The nanobody covered a mostly helical patch on its target, a Rap1a immunity protein domain-containing protein from Alphaproteobacteria. The surface was largely hydrophobic, with an aspartate among the nonpolar side chains and arginines in both a helix and a loop.

Target sequence: MKVRLAFAALLLCLGPQAGAQAPTQAPPARAWTVEKCSRYAQSWSEALSRFGREGLSAEFLSRHDAFLASGCRTRDVCPRSPQELALADVMTIAAMNAGAASSFVPFICRD

Starting nanobody: EVQLVESGGGLVQPGRSLTLSCAASGFTVSTSPMTWYRQAPGKQRELVAFIYGGLTFYADSVKGRFTISRDNAKNSIYLQMNSLRPEDTALYYCAATLSSDRSRPGGFRYWGQGTQVTVSS

This is the structural model for those sequences.
């Protein structure tokens, strides 16, 4: 099924939902840290739905879930497949668009 | 024998347009994630635009001004750059992510040599 309508707009945050984290504002410094991770997590959910899970390993997905649960603090999500590398590129763009530096993303491979 | 060759850069006045081309050989662009990056002097390389299948993504700094596209018959991707600003001055690189050979340094990413875009009066 071709779902061009929803997907064309998805990562663009078409109507950038204040998505809506407006009601959960914390003090400015904490609010920004929380807001960055929230925007990133929303973009991640949207990107996954558009890419599907083909080529995404359980380890990659589990490590990324742990990154989100840590409040976007860990740095041990290693992309290895072409789909994982593509998703990492998309999420780096999404982080930058959310006001984060490219170093915000967790995509680091360790031996 | 994967190669990426960028072209189309040059010196232009603010507000003008340029089209960059990236010709690929050794793989098929239609099935590979492709990215335009740029690097200004003294700055880190940054992602500009991404294409994979029917999906495109842009840095906010270029949204509405730049368009990435693909021509499968020419095995090429393009970056149409409109309303150029001095801040767009950079060396622009094409990159591809391929599924072959996870053992190589730098993972699966291949880079072109870059094409210079300079926007000034």
């Amino acid at each position: 099924m071709k779902v061009r309508l929803a997907f064309a707009a998805l990562l663009l945050c078409l109507g950038p939902q204040a998505g809506a984290q407006a009601p959960t504002q914390a003090p400015p410094a904490r609010a920004w840290t929380v807001e960055k991770c929230s925007r990133y997590a929303q973009s991640w959910s949207e990107a996954l739905s558009r890419f599907g899970r083909e080529g995404l390993s359980a380890e990659f997905l589990s490590r990324h879930d742990a990154f989100l649960a840590s409040g976007c603090r860990t740095r041990d999500v290693c992309p290895r497949s072409p789909q994982e590398l593509a998703l990492a590129d998309v999420m780096t763009i999404a982080a930058m668009n959310a006001g984060a530096a490219s170093s915000f993303v967790p995509f680091i491979c360790r031996d | 024998e994967v190669q990426l060759v960028e072209s189309g850069g040059g010196l232009v006045q603010p507000g003008r347009s340029l089209t960059l081309s990236c010709a690929a050989s050794g793989f098929t662009v239609s099935t590979s994630p492709m990215t335009w990056y740029r690097q200004a002097p003294g700055k880190q390389r940054e992602l500009v635009a991404f294409i994979y299948g029917g999906l495109t993504f842009y840095a906010d700094s270029v949204k509405g001004r730049f368009t990435i596209s693909r021509d499968n018959a020419k095995n090429s991707i393009y970056l149409q750059m409109n309303s150029l600003r001095p801040e767009d001055t950079a060396l622009y690189y094409c990159a591809a992510t391929l599924s072959s050979d996870r053992s190589r340094p730098g993972g699966f990413r291949y880079w072109g040599q870059g094409t210079q875009v300079t926007v000034s009066s």

All structures and outcomes here were computed, and none was measured in a lab. Numbering runs sequentially along each chain and does not follow an antibody scheme. Every replacement was made in the binder, and "the parent" means the best design up to that point.

## Variant 1: F57V+T97V

Phe57 in CDR2 lay against the target's Arg50, Phe51, Val90 and Ile93, while Thr97 in CDR3 touched target Leu85. With valine at both positions, the variant ranked higher and became the parent. Val57 kept only target Val90 and Ile93, and Val97 still met Leu85. Trading a hydroxyl for a methyl probably suited that leucine, although this comparison could not separate the replacements.

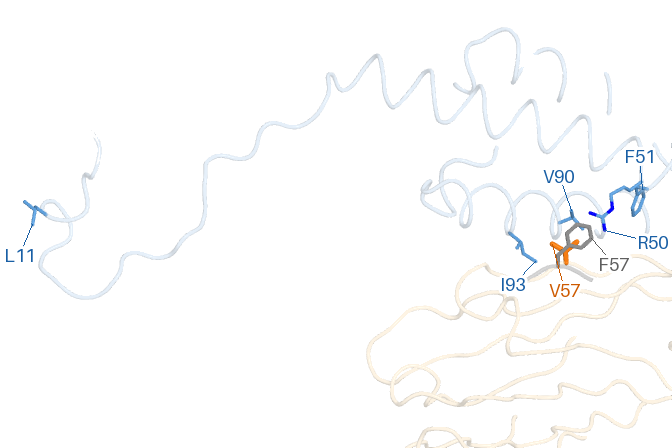
F57V, with the old side chain gray, the new one orange, and target Leu11, Arg50, Phe51, Val90 and Ile93 blue. These views use one predicted model apiece and draw its polar contacts as dashes; the discussion ignores those that don't recur across predictions.

## Variant 2: R109Y

Arg109 in CDR3 formed a salt bridge with target Asp89. Tyrosine here made a far poorer predicted binder, with no reliable placement on the target. A neutral ring cannot supply the charge pairing, which may have anchored the interface.

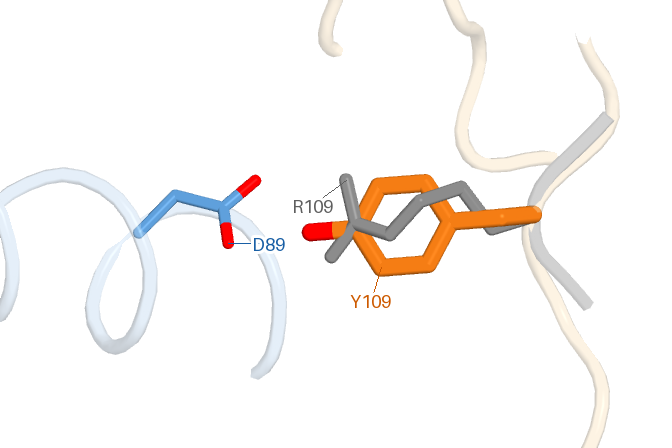
R109Y laid onto the parent's pose, beside target Asp89.

## Variant 3: T56W+R109Y

This variant combined tryptophan at Thr56, a CDR2 residue without a steady contact, with tyrosine in place of the arginine that paired with target Asp89. It ranked far lower than the parent. No dependable pose emerged, so the tryptophan evidently did not make up for losing Arg109.

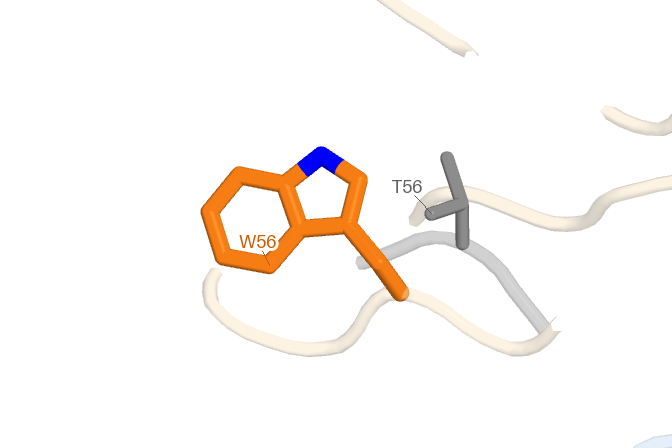
T56W, with no target residue near enough to draw.

## Variant 4: V57G+R102P

Val57 touched target Val90 and Ile93, and Arg102 in CDR3 rested against the like-charged target Arg80. The glycine and proline combination was far inferior by the score, and its position on the target was uncertain. Glycine removed a hydrophobic side chain and proline may have distorted CDR3, so either could have been responsible.

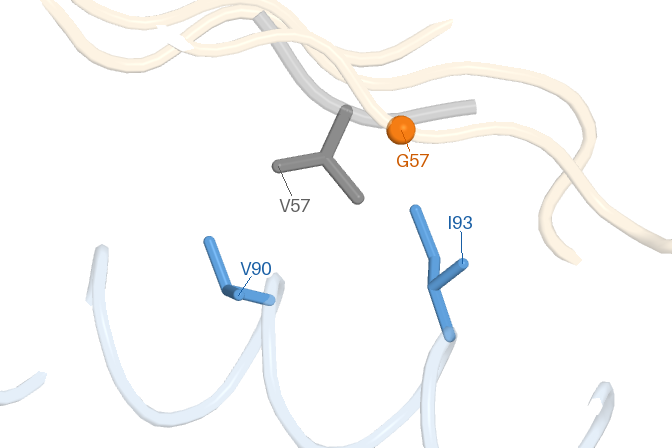
V57G beside target Val90 and Ile93.

## Variant 5: F50R+G107M

The binder's Phe50, in CDR2, covered target Ala86, Asp89 and Val90, whereas Gly107 in CDR3 only grazed target Leu85. Arginine and methionine at these sites were predicted to destabilize the complex severely. No convincing arrangement was found. Despite the nearby aspartate, arginine may have been a poor substitute for a ring on this mostly nonpolar surface, or methionine may have been too bulky.

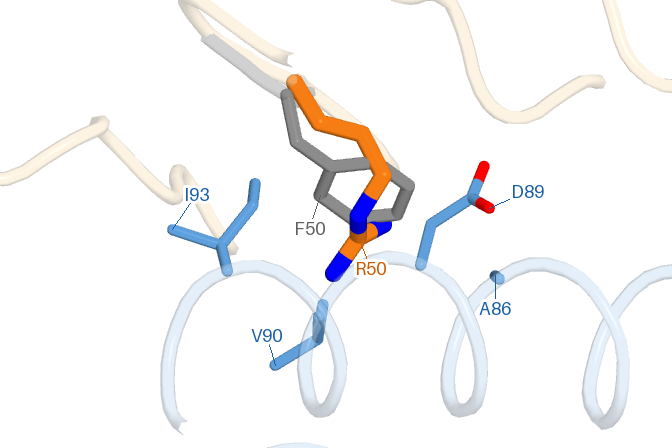
F50R laid onto the parent's pose, with target Ala86, Asp89, Val90 and Ile93.

## Variant 6: R102K

Arg102 held its positive charge close to target Arg80. With lysine instead, the design ranked far higher and became the parent. Lys102 made no steady contact, but binder Gly107 gained a backbone-to-backbone hydrogen bond with target Arg80, and framework Leu47 reached target Asp89. Since lysine is also positive, the likely benefit came from moving the charge away from Arg80 and letting the loop settle.

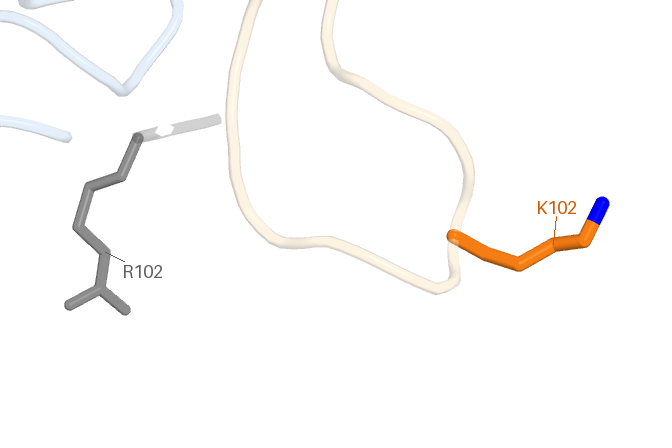
R102K, with the old binder laid onto the new pose and no target residue close enough to draw.

## Variant 7: L55I+G107A

Leu55 in CDR2 touched target Phe51, and Gly107 was hydrogen-bonded to the backbone of target Arg80. Isoleucine and alanine gave a better predicted binder, and both were carried forward. Ile55 contacted target Arg50 as well as Phe51. Ala107 kept the hydrogen bond and added target Ser81 and Pro82, while binder Tyr52 picked up target Ala86. These modest changes in shape probably improved the fit, though neither was tested alone.

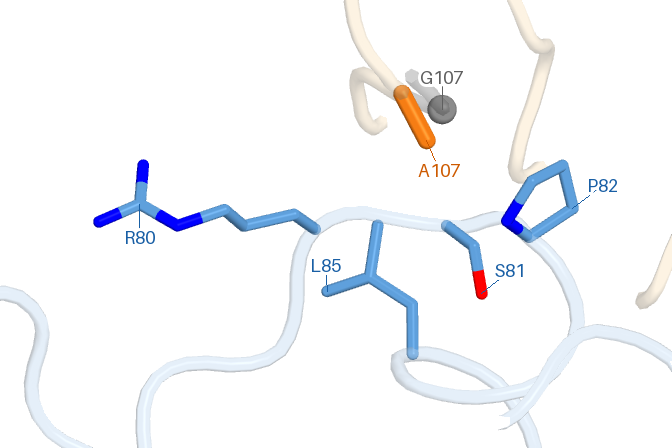
G107A with target Arg80, Ser81, Pro82 and Leu85.

## Variant 8: P33Y+S99P

Pro33 in CDR1 sat on target Ala86, and Ser99 in CDR3 just brushed target Pro82. Changing them to tyrosine and proline left the variant ranked far lower. The nanobody adopted a different pose, with Tyr33 on target Arg50, Phe51 and Val90, and Pro99 on that same arginine. The original arrangement perhaps could not accommodate the large ring or the stiffened CDR3.

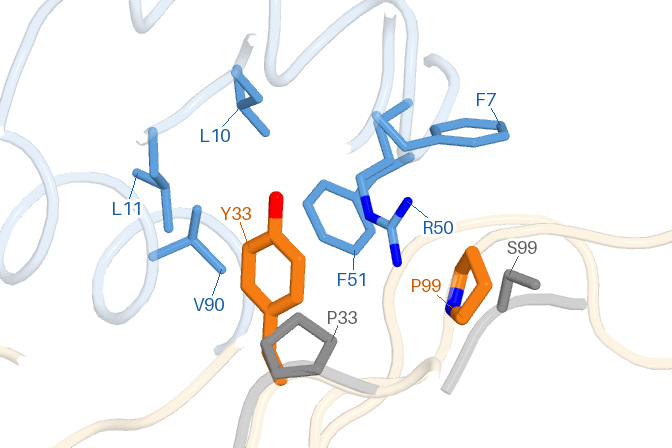
P33Y+S99P, with the old binder laid onto the new pose and target residues including Arg50, Phe51 and Val90.

## Variant 9: F50Y+A107K

Binder Phe50 contacted target Phe51, Ala86, Asp89 and Val90, and Ala107 lay along the target loop from Arg80 to Pro82. By the score, the tyrosine and lysine variant was far inferior. Tyr50 retained only target Phe51 and Val90, and Lys107 had no steady partner. Binder Val57 lost target Val90, and framework Asp60 lost a hydrogen bond to target Asn97, although binder Phe108 gained target Pro82 and Leu85. The added hydroxyl, or a long cation near Arg80, may have unsettled the interface.

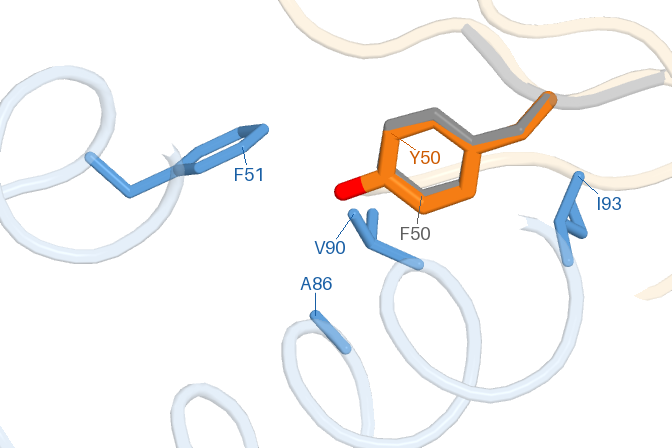
F50Y, with the old binder laid onto the new pose, near target Phe51, Ala86, Val90 and Ile93.

## Variant 10: V97T

In this parent, Val97 touched target Pro82 and Leu85. Restoring threonine was predicted to destabilize the complex greatly. Thr97 kept only Leu85, binder Leu47 lost target Asp89, and Ala107 lost both target Ser81 and its hydrogen bond to Arg80. Because threonine and valine are similar in size, the result suggested that this site needed a nonpolar side chain.

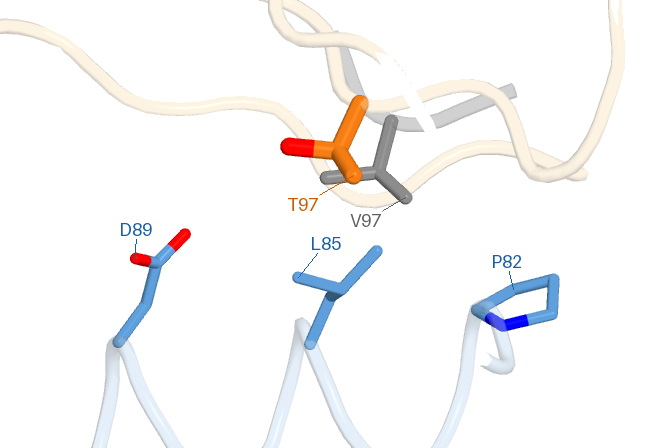
V97T with target Pro82, Leu85 and Asp89.

## Variant 11: P33W+Y52H

Pro33 and the CDR2 residue Tyr52 both touched target Ala86, and the tyrosine also met target Phe51. With tryptophan and histidine in their places, the design ranked lower. Trp33 reached target Pro82, Gln83 and Ala86, but His52 had no lasting contact. Binder Phe50 lost target Asp89, and Ala107 lost its hold on target Arg80 and Ser81. The tryptophan's extra packing apparently did not offset these losses.

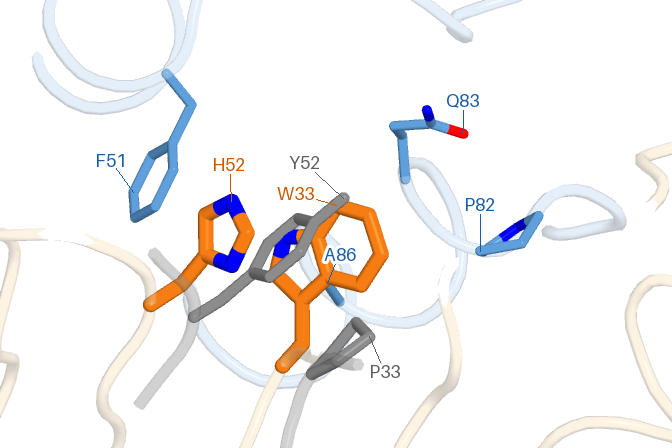
P33W+Y52H with target Phe51, Pro82, Gln83 and Ala86.

## Variant 12: V97F

Phenylalanine replaced the valine resting on target Pro82 and Leu85. The result was a far poorer predicted binder. Phe97 touched target Leu85 and Asp89, while binder Ala107 exchanged target Ser81 and Pro82 for Leu85. Being hydrophobic was not enough, probably because the ring was too large for CDR3 to stay seated.

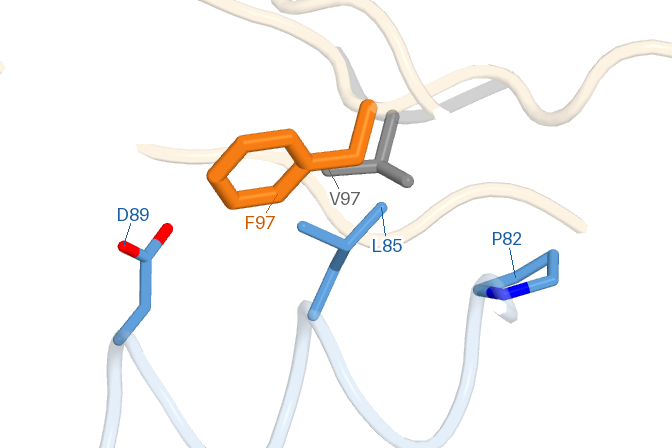
V97F with target Pro82, Leu85 and Asp89.

## Variant 13: A107E

Ala107 was hydrogen-bonded to the backbone of target Arg80 and nestled against Ser81 and Pro82. The glutamate variant ranked far below the parent. Glu107 made no steady contact, even with that oppositely charged arginine. Together with the lysine variant, this suggested that small size mattered more here than charge.

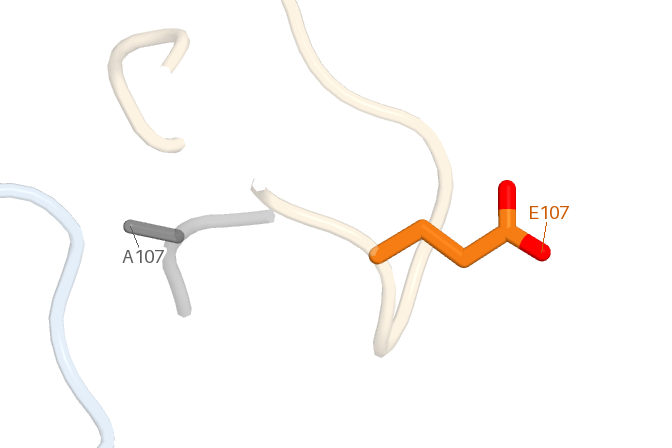
A107E, with the old binder laid onto the new pose and no target residue within drawing distance.

## Variant 14: R109Q

Glutamine took the place of Arg109, the salt-bridge partner of target Asp89. This was predicted to destabilize the complex sharply, and no trustworthy pose remained. Glutamine can donate hydrogen bonds but is shorter and neutral, so polarity alone seemed insufficient.

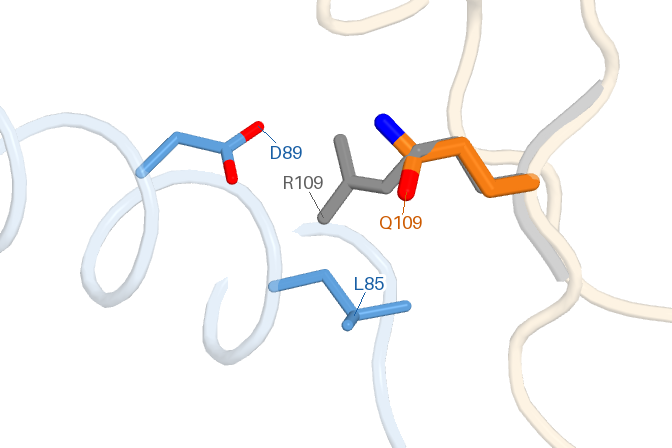
R109Q laid onto the parent's pose, with target Leu85 and Asp89.

## Variant 15: I55L+R109M

Ile55 lay against target Arg50 and Phe51, and Arg109 paired with target Asp89. Leucine and methionine made the variant far inferior by the score, and it could not be placed reliably. Earlier parents had tolerated Leu55, so the likelier cause was methionine, which is long and flexible like arginine but uncharged.

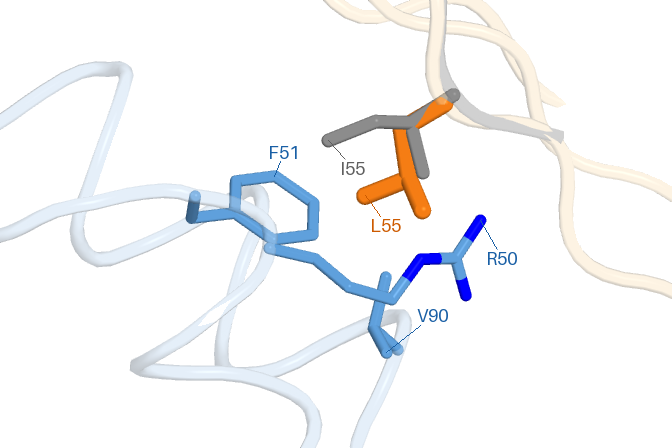
I55L laid onto the parent's pose, with target Arg50, Phe51 and Val90.

## Variant 16: P33N

Pro33, resting on target Ala86, became asparagine. The variant ranked lower. Asn33 kept that contact and added a hydrogen bond to target Asp89, while binder Ala107 lost target Ser81. The new bond may not have repaid the loss of proline's rigidity or the cost of stripping water from an amide.

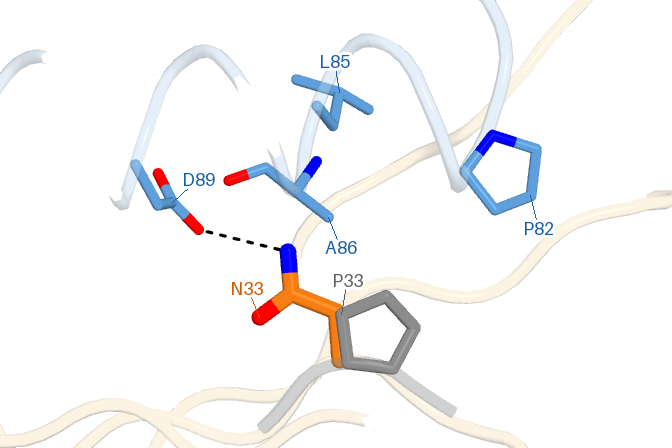
P33N with target Pro82, Leu85, Ala86 and Asp89.

## What the predictions favored

The best design was variant 7, carrying L55I+F57V+T97V+R102K+G107A. It ranked far higher than the start, and its interface was predicted with confidence.

Final sequence: EVQLVESGGGLVQPGRSLTLSCAASGFTVSTSPMTWYRQAPGKQRELVAFIYGGITVYADSVKGRFTISRDNAKNSIYLQMNSLRPEDTALYYCAAVLSSDKSRPGAFRYWGQGTQVTVSS

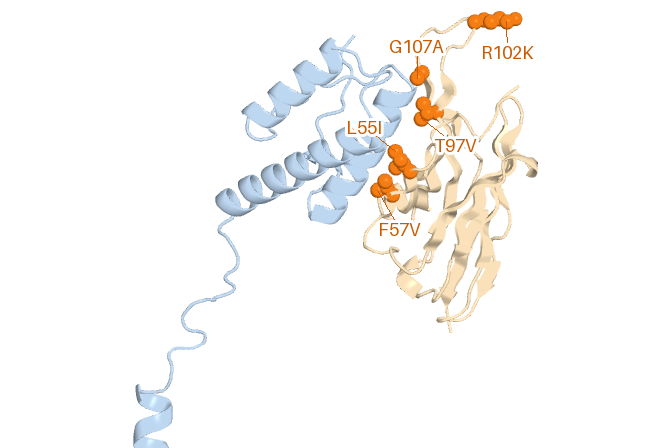
The final complex, with the target pale blue, the binder pale orange, and side chains that differ from the start as orange spheres.

In CDR3, the predictions favored Arg109 opposite target Asp89, since every variant lacking it lost a reliable pose. They also favored a compact, nonpolar Val97 against target Pro82 and Leu85, a small residue at 107 with its backbone bonded to target Arg80, and lysine over arginine at 102.

On the helical surface, the preferred binder had Pro33, aromatic Phe50 and Tyr52, and branched Ile55 and Val57, together covering target Phe51, Ala86, Val90 and Ile93. Most of these were changed only in pairs, so their individual roles were less certain. Binder Leu47 added packing, and binder Tyr58 and Asp60 hydrogen-bonded to target Asn97, but none of the three was varied.

The predictions argued against neutral replacements at binder position 109, polar or bulky ones at 97, long charged ones at 107, and extra contacts at 33 that came at the expense of the existing fit.